A nanobody against the PadR regulator of Sphingobacteriaceae

The surface covered by this nanobody spanned helices, strands and loops of a PadR family transcriptional regulator from Sphingobacteriaceae. The helices presented tyrosines, an isoleucine and a glutamate, the strands a tryptophan, an arginine and a lysine, and a loop an adjacent isoleucine and proline. Nothing here was measured: every structure and binding effect was computed.

Target sequence: MEELLKNWQVQINKGFYPYIILKSLISRKQYGYSLIVSINDQMGLNVSEGTIYPILIRLNEIGLINSEWVERKSGIPRKYYELSENGMKTIEHMEFLIEGYVKQMKQIS

Starting nanobody: QVQLQESGGGLVQAGGSLRLSCAASGSTSGILAMGWYRQAPGKQREFVAISDITDSLHAGSVKGRFTISRDNAKNTVYLQMNSLEPEDTAVYYCNVQIMGPDYWGQGTQVTVSA

Structure prediction before any mutation:
Amino acid sequence: MEELLKNWQVQINKGFYPYIILKSLISRKQYGYSLIVSINDQMGLNVSEGTIYPILIRLNEIGLINSEWVERKSGIPRKYYELSENGMKTIEHMEFLIEGYVKQMKQIS
Amino acid sequence: QVQLQESGGGLVQAGGSLRLSCAASGSTSGILAMGWYRQAPGKQREFVAISDITDSLHAGSVKGRFTISRDNAKNTVYLQMNSLEPEDTAVYYCNVQIMGPDYWGQGTQVTVSA
Repeated sequence: MEELLKNWQVQINKGFYPYIILKSLISRKQYGYSLIVSINDQMGLNVSEGTIYPILIRLNEIGLINSEWVERKSGIPRKYYELSENGMKTIEHMEFLIEGYVKQMKQIS
Repeated sequence: QVQLQESGGGLVQAGGSLRLSCAASGSTSGILAMGWYRQAPGKQREFVAISDITDSLHAGSVKGRFTISRDNAKNTVYLQMNSLEPEDTAVYYCNVQIMGPDYWGQGTQVTVSA
């Protein structure tokens, strides 16, 4: 039973990472490291760059986020990510689906 | 720990070309980006080029003359330097970005004579 719930939570997390990433970018643009740290701190998770970066690449490819290299006067260039207009609309649709899905599942008898 | 091995420096006449390489070894999982920096005598270290898995950025002073590329399977980054000028003379350093502090190579000397 414990292993079923553990494995199920892993599968749930996989489905939510795109949403979590998009939500984390609402307030400000972030570079990849700061985004991972923010997600782990806010969600109580321990996700790695190996999990998050493929999703960032995919979200950028489909136009839900934008990226740019930012040169820093006293530092090393960092690649920053920010939410696109389509990304914001997608968050709204995802929230509608999540809320609806939870409501419908509770009606199963 | 990441270890960096740079190669390909040397002496070349103005207008010539060199190709630098930097191989990363050790704990290379999680490498986010690899790049090149240079330091001329009496000057601060300056950015030359950086690449991640999807794209790259070149400093304005080398754009069009230098091209960064990567072999992800070998964790190796290259810098193709064309149309070299005496002001390109510097020690060129490889840099690797991971989570946490960056790693730097020991540098390779590039000298461009008039």

Residues were numbered sequentially along each chain, without an antibody numbering scheme. Each variant was made from the best design so far, called the parent sequence.

1. The first variant combined A33N in CDR1 with M99R in CDR3. The alanine had grazed target W69, while the methionine lay against target Y33, I36 and E49. The pair rendered the binder about equally potent in the prediction, and the parent sequence stayed. N33 still only grazed W69, and R99 kept E49 alone. Binder D102 also lost its salt bridge to target R78, and the contacts did not explain why these losses cost so little.

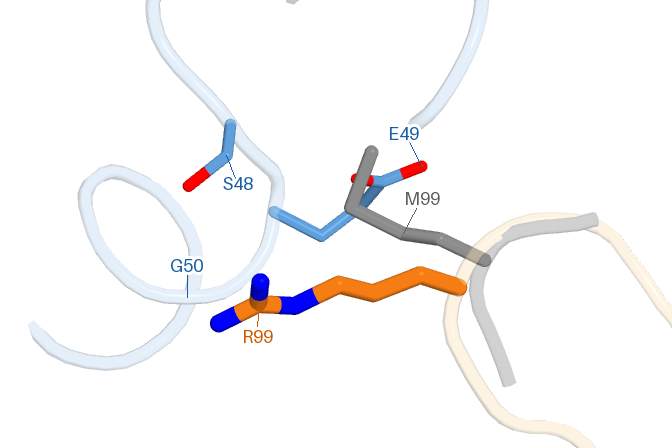
M99R beside target S48, E49 and G50, with the old binder laid onto the new pose, the old side chain gray, the new one orange and target residues blue. Each close-up shows one of several predicted models, with close polar atoms joined by dashes; the text counts only contacts that most of the models share.

2. Next came L32I and I98R. In CDR1, L32 had touched target E49 and Y53; in CDR3, I98 had no steady partner. Following these substitutions, the binder was predicted to bind more tightly, and both were carried forward. I32 kept Y53, while R98 formed a salt bridge with E49. That charge pairing may have helped, although neither substitution was tested alone.

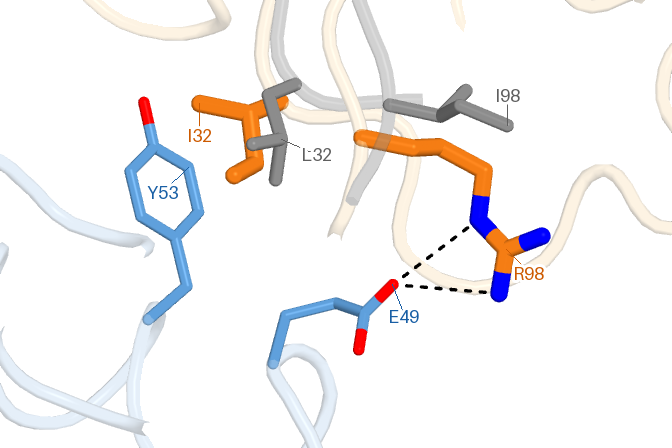
L32I and I98R with target E49 and Y53.

3. Consider D52E and L57N in CDR2, with D102E in CDR3. D52 had touched target W69 and paired with target K79, L57 had rested on target W69 and P77, and D102 had paired with target R78. Relative to the parent sequence, predicted affinity was greatly lowered, and the variant was dropped. It could not be placed reliably on the target. Longer acids may have fitted poorly, or asparagine may have weakened a nonpolar contact.

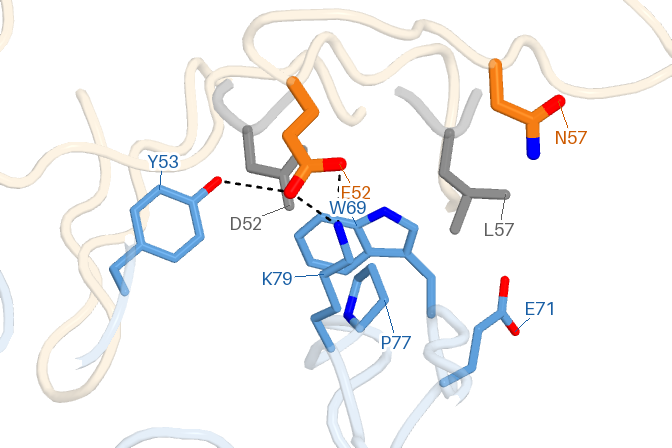
D52E and L57N with target Y53, W69, E71, P77 and K79.

4. This variant carried I53L in CDR2 and Q97E and M99R in CDR3. I53 had touched target I57, Q97 had hydrogen-bonded to target R78 and the P77 backbone, and M99 had met target Y33, I36 and E49. The substitutions rendered the binder more potent in the model, giving a new parent sequence. L53 reached target Y53 as well as I57, while E97 and R99 formed salt bridges with R78 and E49 respectively. Binder D102 lost its bridge to R78. Matched charges and broader packing plausibly contributed together.

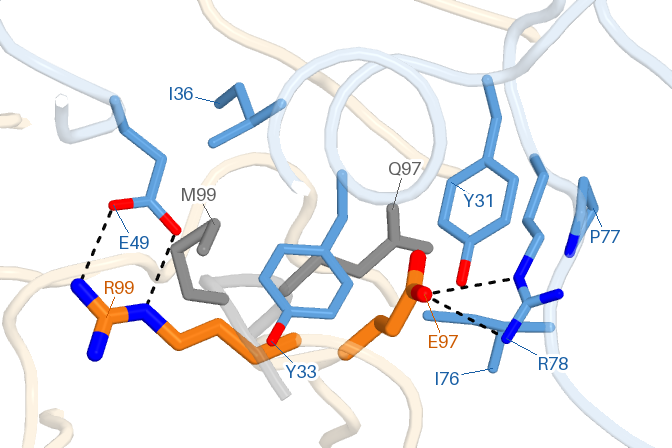
Q97E and M99R with target Y31, Y33, I36, E49, I76, P77 and R78.

5. I32Y replaced the CDR1 isoleucine that now lay against target E49 and Y53. Following this substitution, the binder was expected to bind less tightly, so isoleucine stayed. The tyrosine kept Y53 and hydrogen-bonded to target Y81, but lost E49. A compact aliphatic side chain apparently suited this site better, despite the new bond.

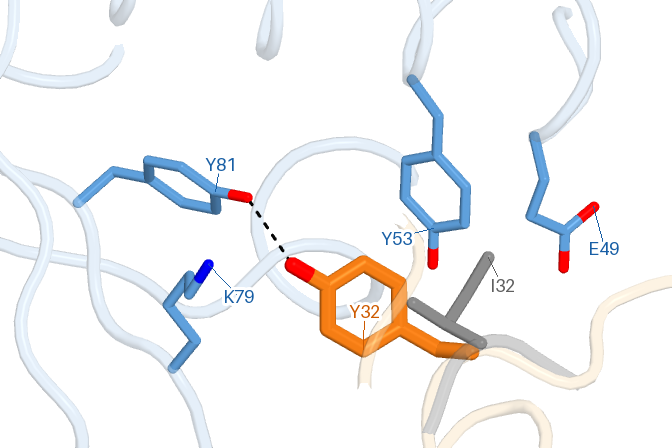
I32Y with target E49, Y53, K79 and Y81.

6. Consider E97Y, at the CDR3 glutamate that had touched target I76 and formed a salt bridge with target R78. Computed affinity fell far below that of the parent sequence, which was retained. No dependable binding arrangement emerged. Replacing the arginine's charged partner with a bulky, neutral ring was a likely cause.

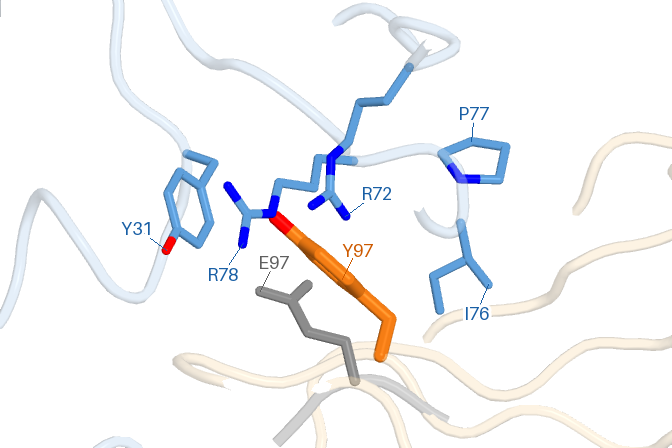
E97Y, laid onto the earlier design's pose, with target Y31, R72, I76, P77 and R78.

7. D55Y changed a CDR2 aspartate that had hydrogen-bonded to target W69 and formed a salt bridge with target K79. It rendered the binder far less potent in the prediction and was discarded. The model could not settle on how this variant bound, leaving both added bulk and lost charge as possible explanations.

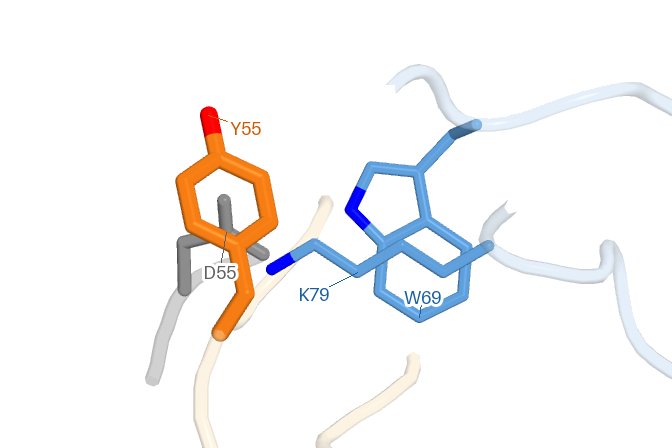
D55Y with target W69 and K79.

8. T54I in CDR2 came with R99G in CDR3. The threonine had touched target I57 and hydrogen-bonded to target K79; the arginine had leaned on target Y33 and paired with target E49. Following both changes, predicted binding was much weaker, and neither was kept. I54 retained only I57, while G99 offered just a backbone hydrogen bond to E49. Losing the arginine's packing and charge could have mattered, as could the larger residue at 54.

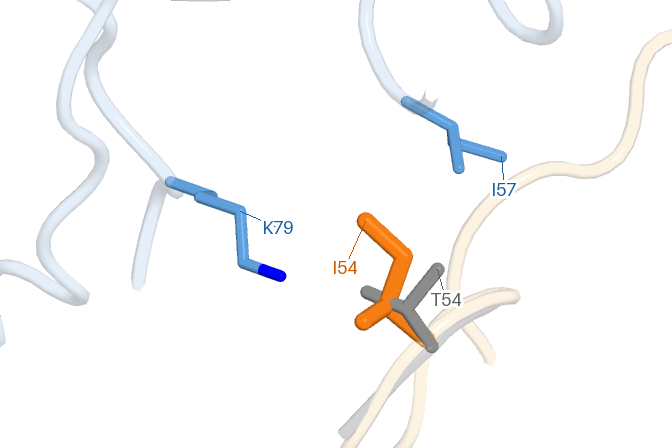
T54I with target I57 and K79.

9. Consider D55T, again at the aspartate that bonded to target W69 and K79. Predicted affinity was neither appreciably raised nor lowered, so the parent sequence stood. Threonine hydrogen-bonded to both residues. The charge therefore seemed dispensable, suggesting that tyrosine's difficulty had been its size or shape.

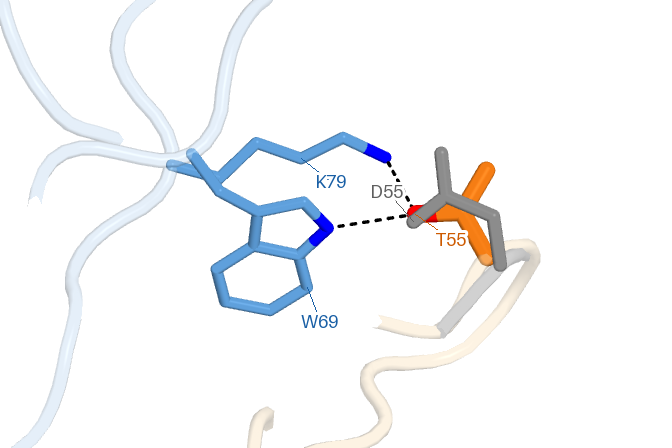
D55T with target W69 and K79.

10. G100L and D102S both altered CDR3. In the parent sequence, the G100 backbone hydrogen-bonded to target R78, and D102 formed a salt bridge with target R72. The pair rendered the binder less potent in the model and was set aside. L100 found no steady partner, and S102 merely brushed target I76. Either lost polar interaction could have accounted for the decline.

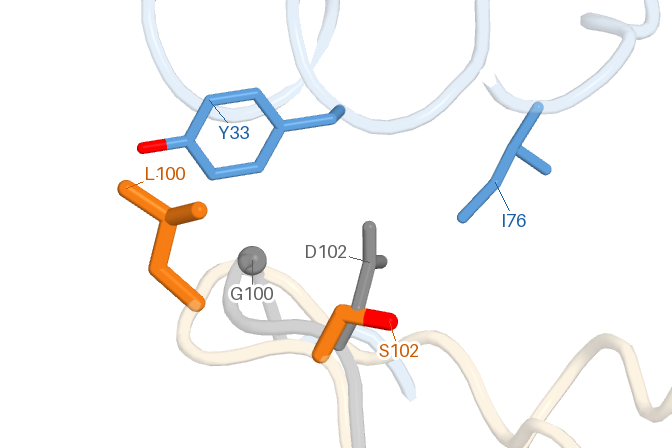
D102S and G100L with target Y33 and I76, the old binder laid onto the new pose.

11. A33D changed a CDR1 alanine that now only skimmed target I76. Following this substitution, the binder was predicted to bind more tightly and became the parent sequence. D33 settled against target W69, binder L57 regained target P77, and contacts around I76 were redistributed. An acid may have suited this generally basic stretch of the target, but D33 made no salt bridge to confirm that reading.

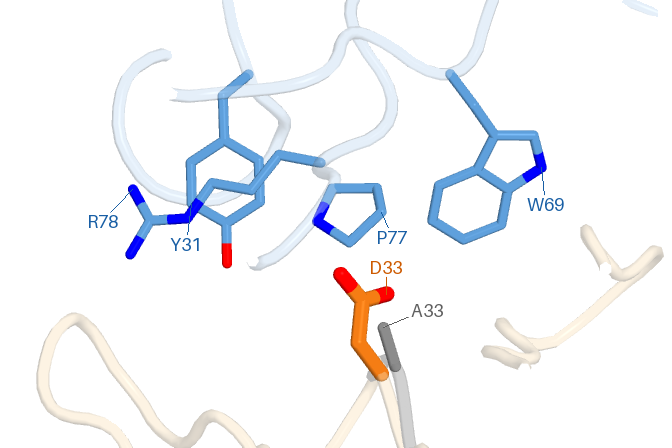
A33D with target Y31, W69, P77 and R78.

12. Consider G30N in CDR1 with D52S in CDR2. G30 had scarcely reached target E49, whereas D52 lay against target W69 and formed a salt bridge with target K79. Computed affinity was sharply lowered, and the parent sequence remained. N30 made fuller contact with E49, but S52 kept only W69. The missing bridge was a plausible cause, though its effect could not be separated from that of G30N.

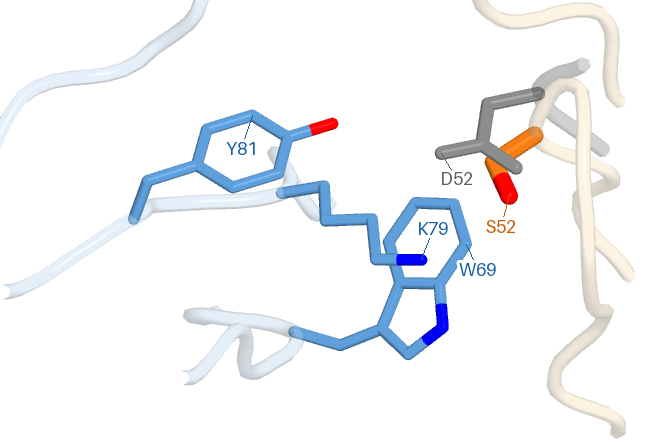
D52S with target W69, K79 and Y81.

13. T54A shortened the CDR2 threonine that touched target I57 and hydrogen-bonded to target K79. It left the binder's predicted potency about the same and was not adopted. Alanine still touched I57 without the hydrogen bond. Losing that bond was therefore unlikely, by itself, to explain variant 8.

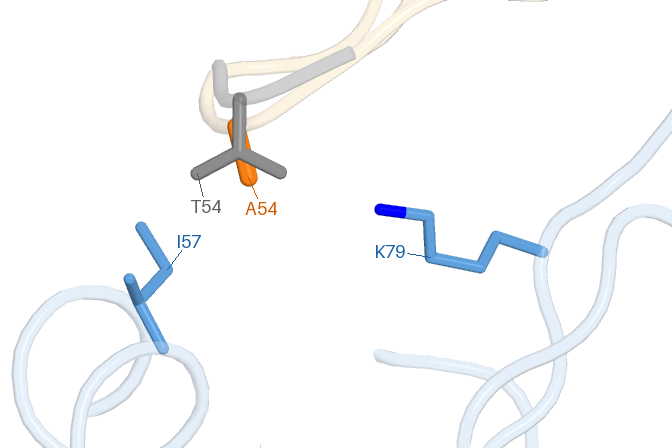
T54A with target I57 and K79.

14. D33I in CDR1 was joined by S51V and L57V in CDR2. D33 had rested on target W69, S51 had grazed it, and L57 had met both W69 and target P77. Following these changes, the binder was expected to bind far less tightly, and none was kept. I33 shifted to target Y33, V51 had no steady contact, and V57 kept the leucine's partners. Disturbed packing around W69 was one possible reason, with no single substitution isolated.

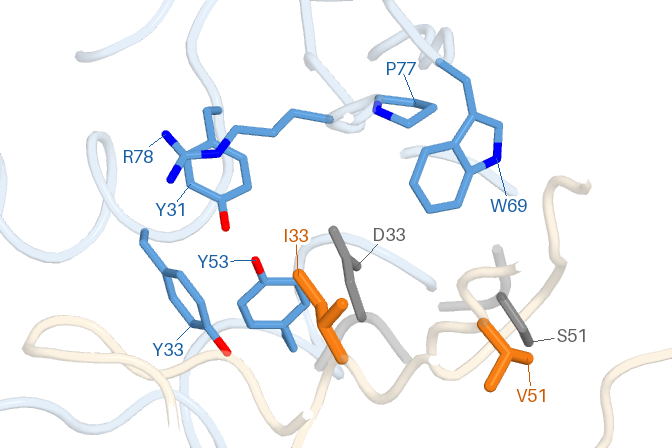
D33I and S51V with target Y31, Y33, Y53, W69, P77 and R78.

15. Consider H58V, at a CDR2 histidine with no lasting target contact. Relative to the parent sequence, predicted affinity was essentially unchanged, and histidine stayed. Valine found no partner either, consistent with a position outside the interface.

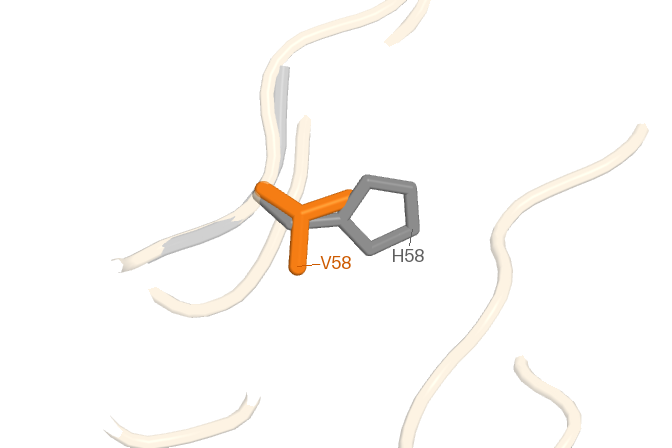
H58V, with no target residue close enough to be drawn.

16. D33N in CDR1 came with S56T in CDR2. The aspartate had lain against target W69, which the serine only brushed. Together they rendered the binder far less potent in the prediction and were rejected. Both new residues kept similar contacts, but binder T54 and D55 lost their hydrogen bonds to target K79 and W69, and binder L57 left target P77. The charge at 33 may have mattered, or S56T may have unsettled CDR2.

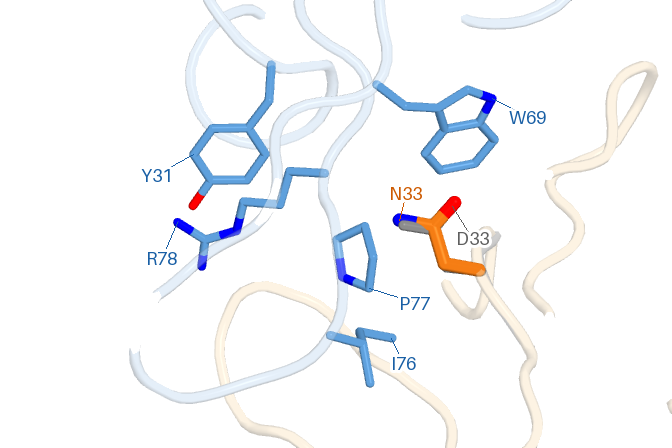
D33N with target Y31, W69, I76, P77 and R78.

The best design overall was variant 11, carrying L32I, A33D, I53L, Q97E, I98R and M99R. It was predicted to bind far better than the starting nanobody, with a confidently modelled interface.

Final sequence: QVQLQESGGGLVQAGGSLRLSCAASGSTSGIIDMGWYRQAPGKQREFVAISDLTDSLHAGSVKGRFTISRDNAKNTVYLQMNSLEPEDTAVYYCNVERRGPDYWGQGTQVTVSA

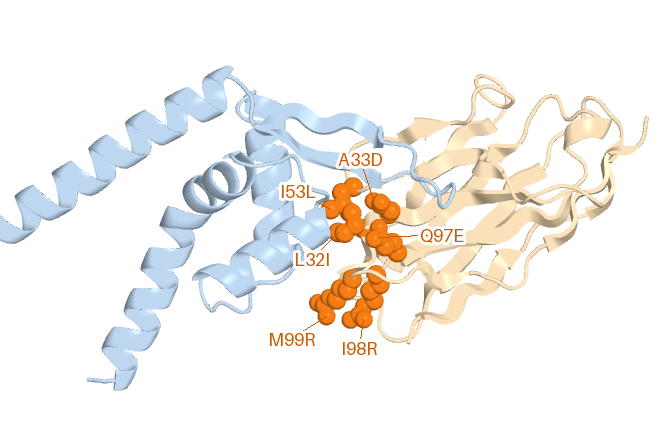
The whole final complex, with the target pale blue, the binder pale orange and side chains that differ from the start as orange spheres.

What the predictions favored was matched charge around a nonpolar contact surface. Binder D52 paired with target K79, E97 with target R78, and R99 with target E49. Binder I32 and L53 supplied aliphatic contacts to target Y53, while binder I50 and L57 covered target W69 and P77. Framework Y37, F47 and W104 met target I76 and P77, but were never varied. Aspartate was preferred to alanine at binder position 33, beside target W69. Binder R98 arrived in a favorable pair but had no steady contact in the final complex.

The predictions tolerated alanine at binder position 54, a small hydrogen-bonding threonine at 55, and valine at 58. They disfavored tyrosine at 32 and, strongly, at 55 and 97. They also disfavored the combinations that replaced binder D33, D52, R99, or G100 and D102, although each involved more than one change. Overall, they favored keeping the charged partners in place and avoiding bulky rings at those three contact positions.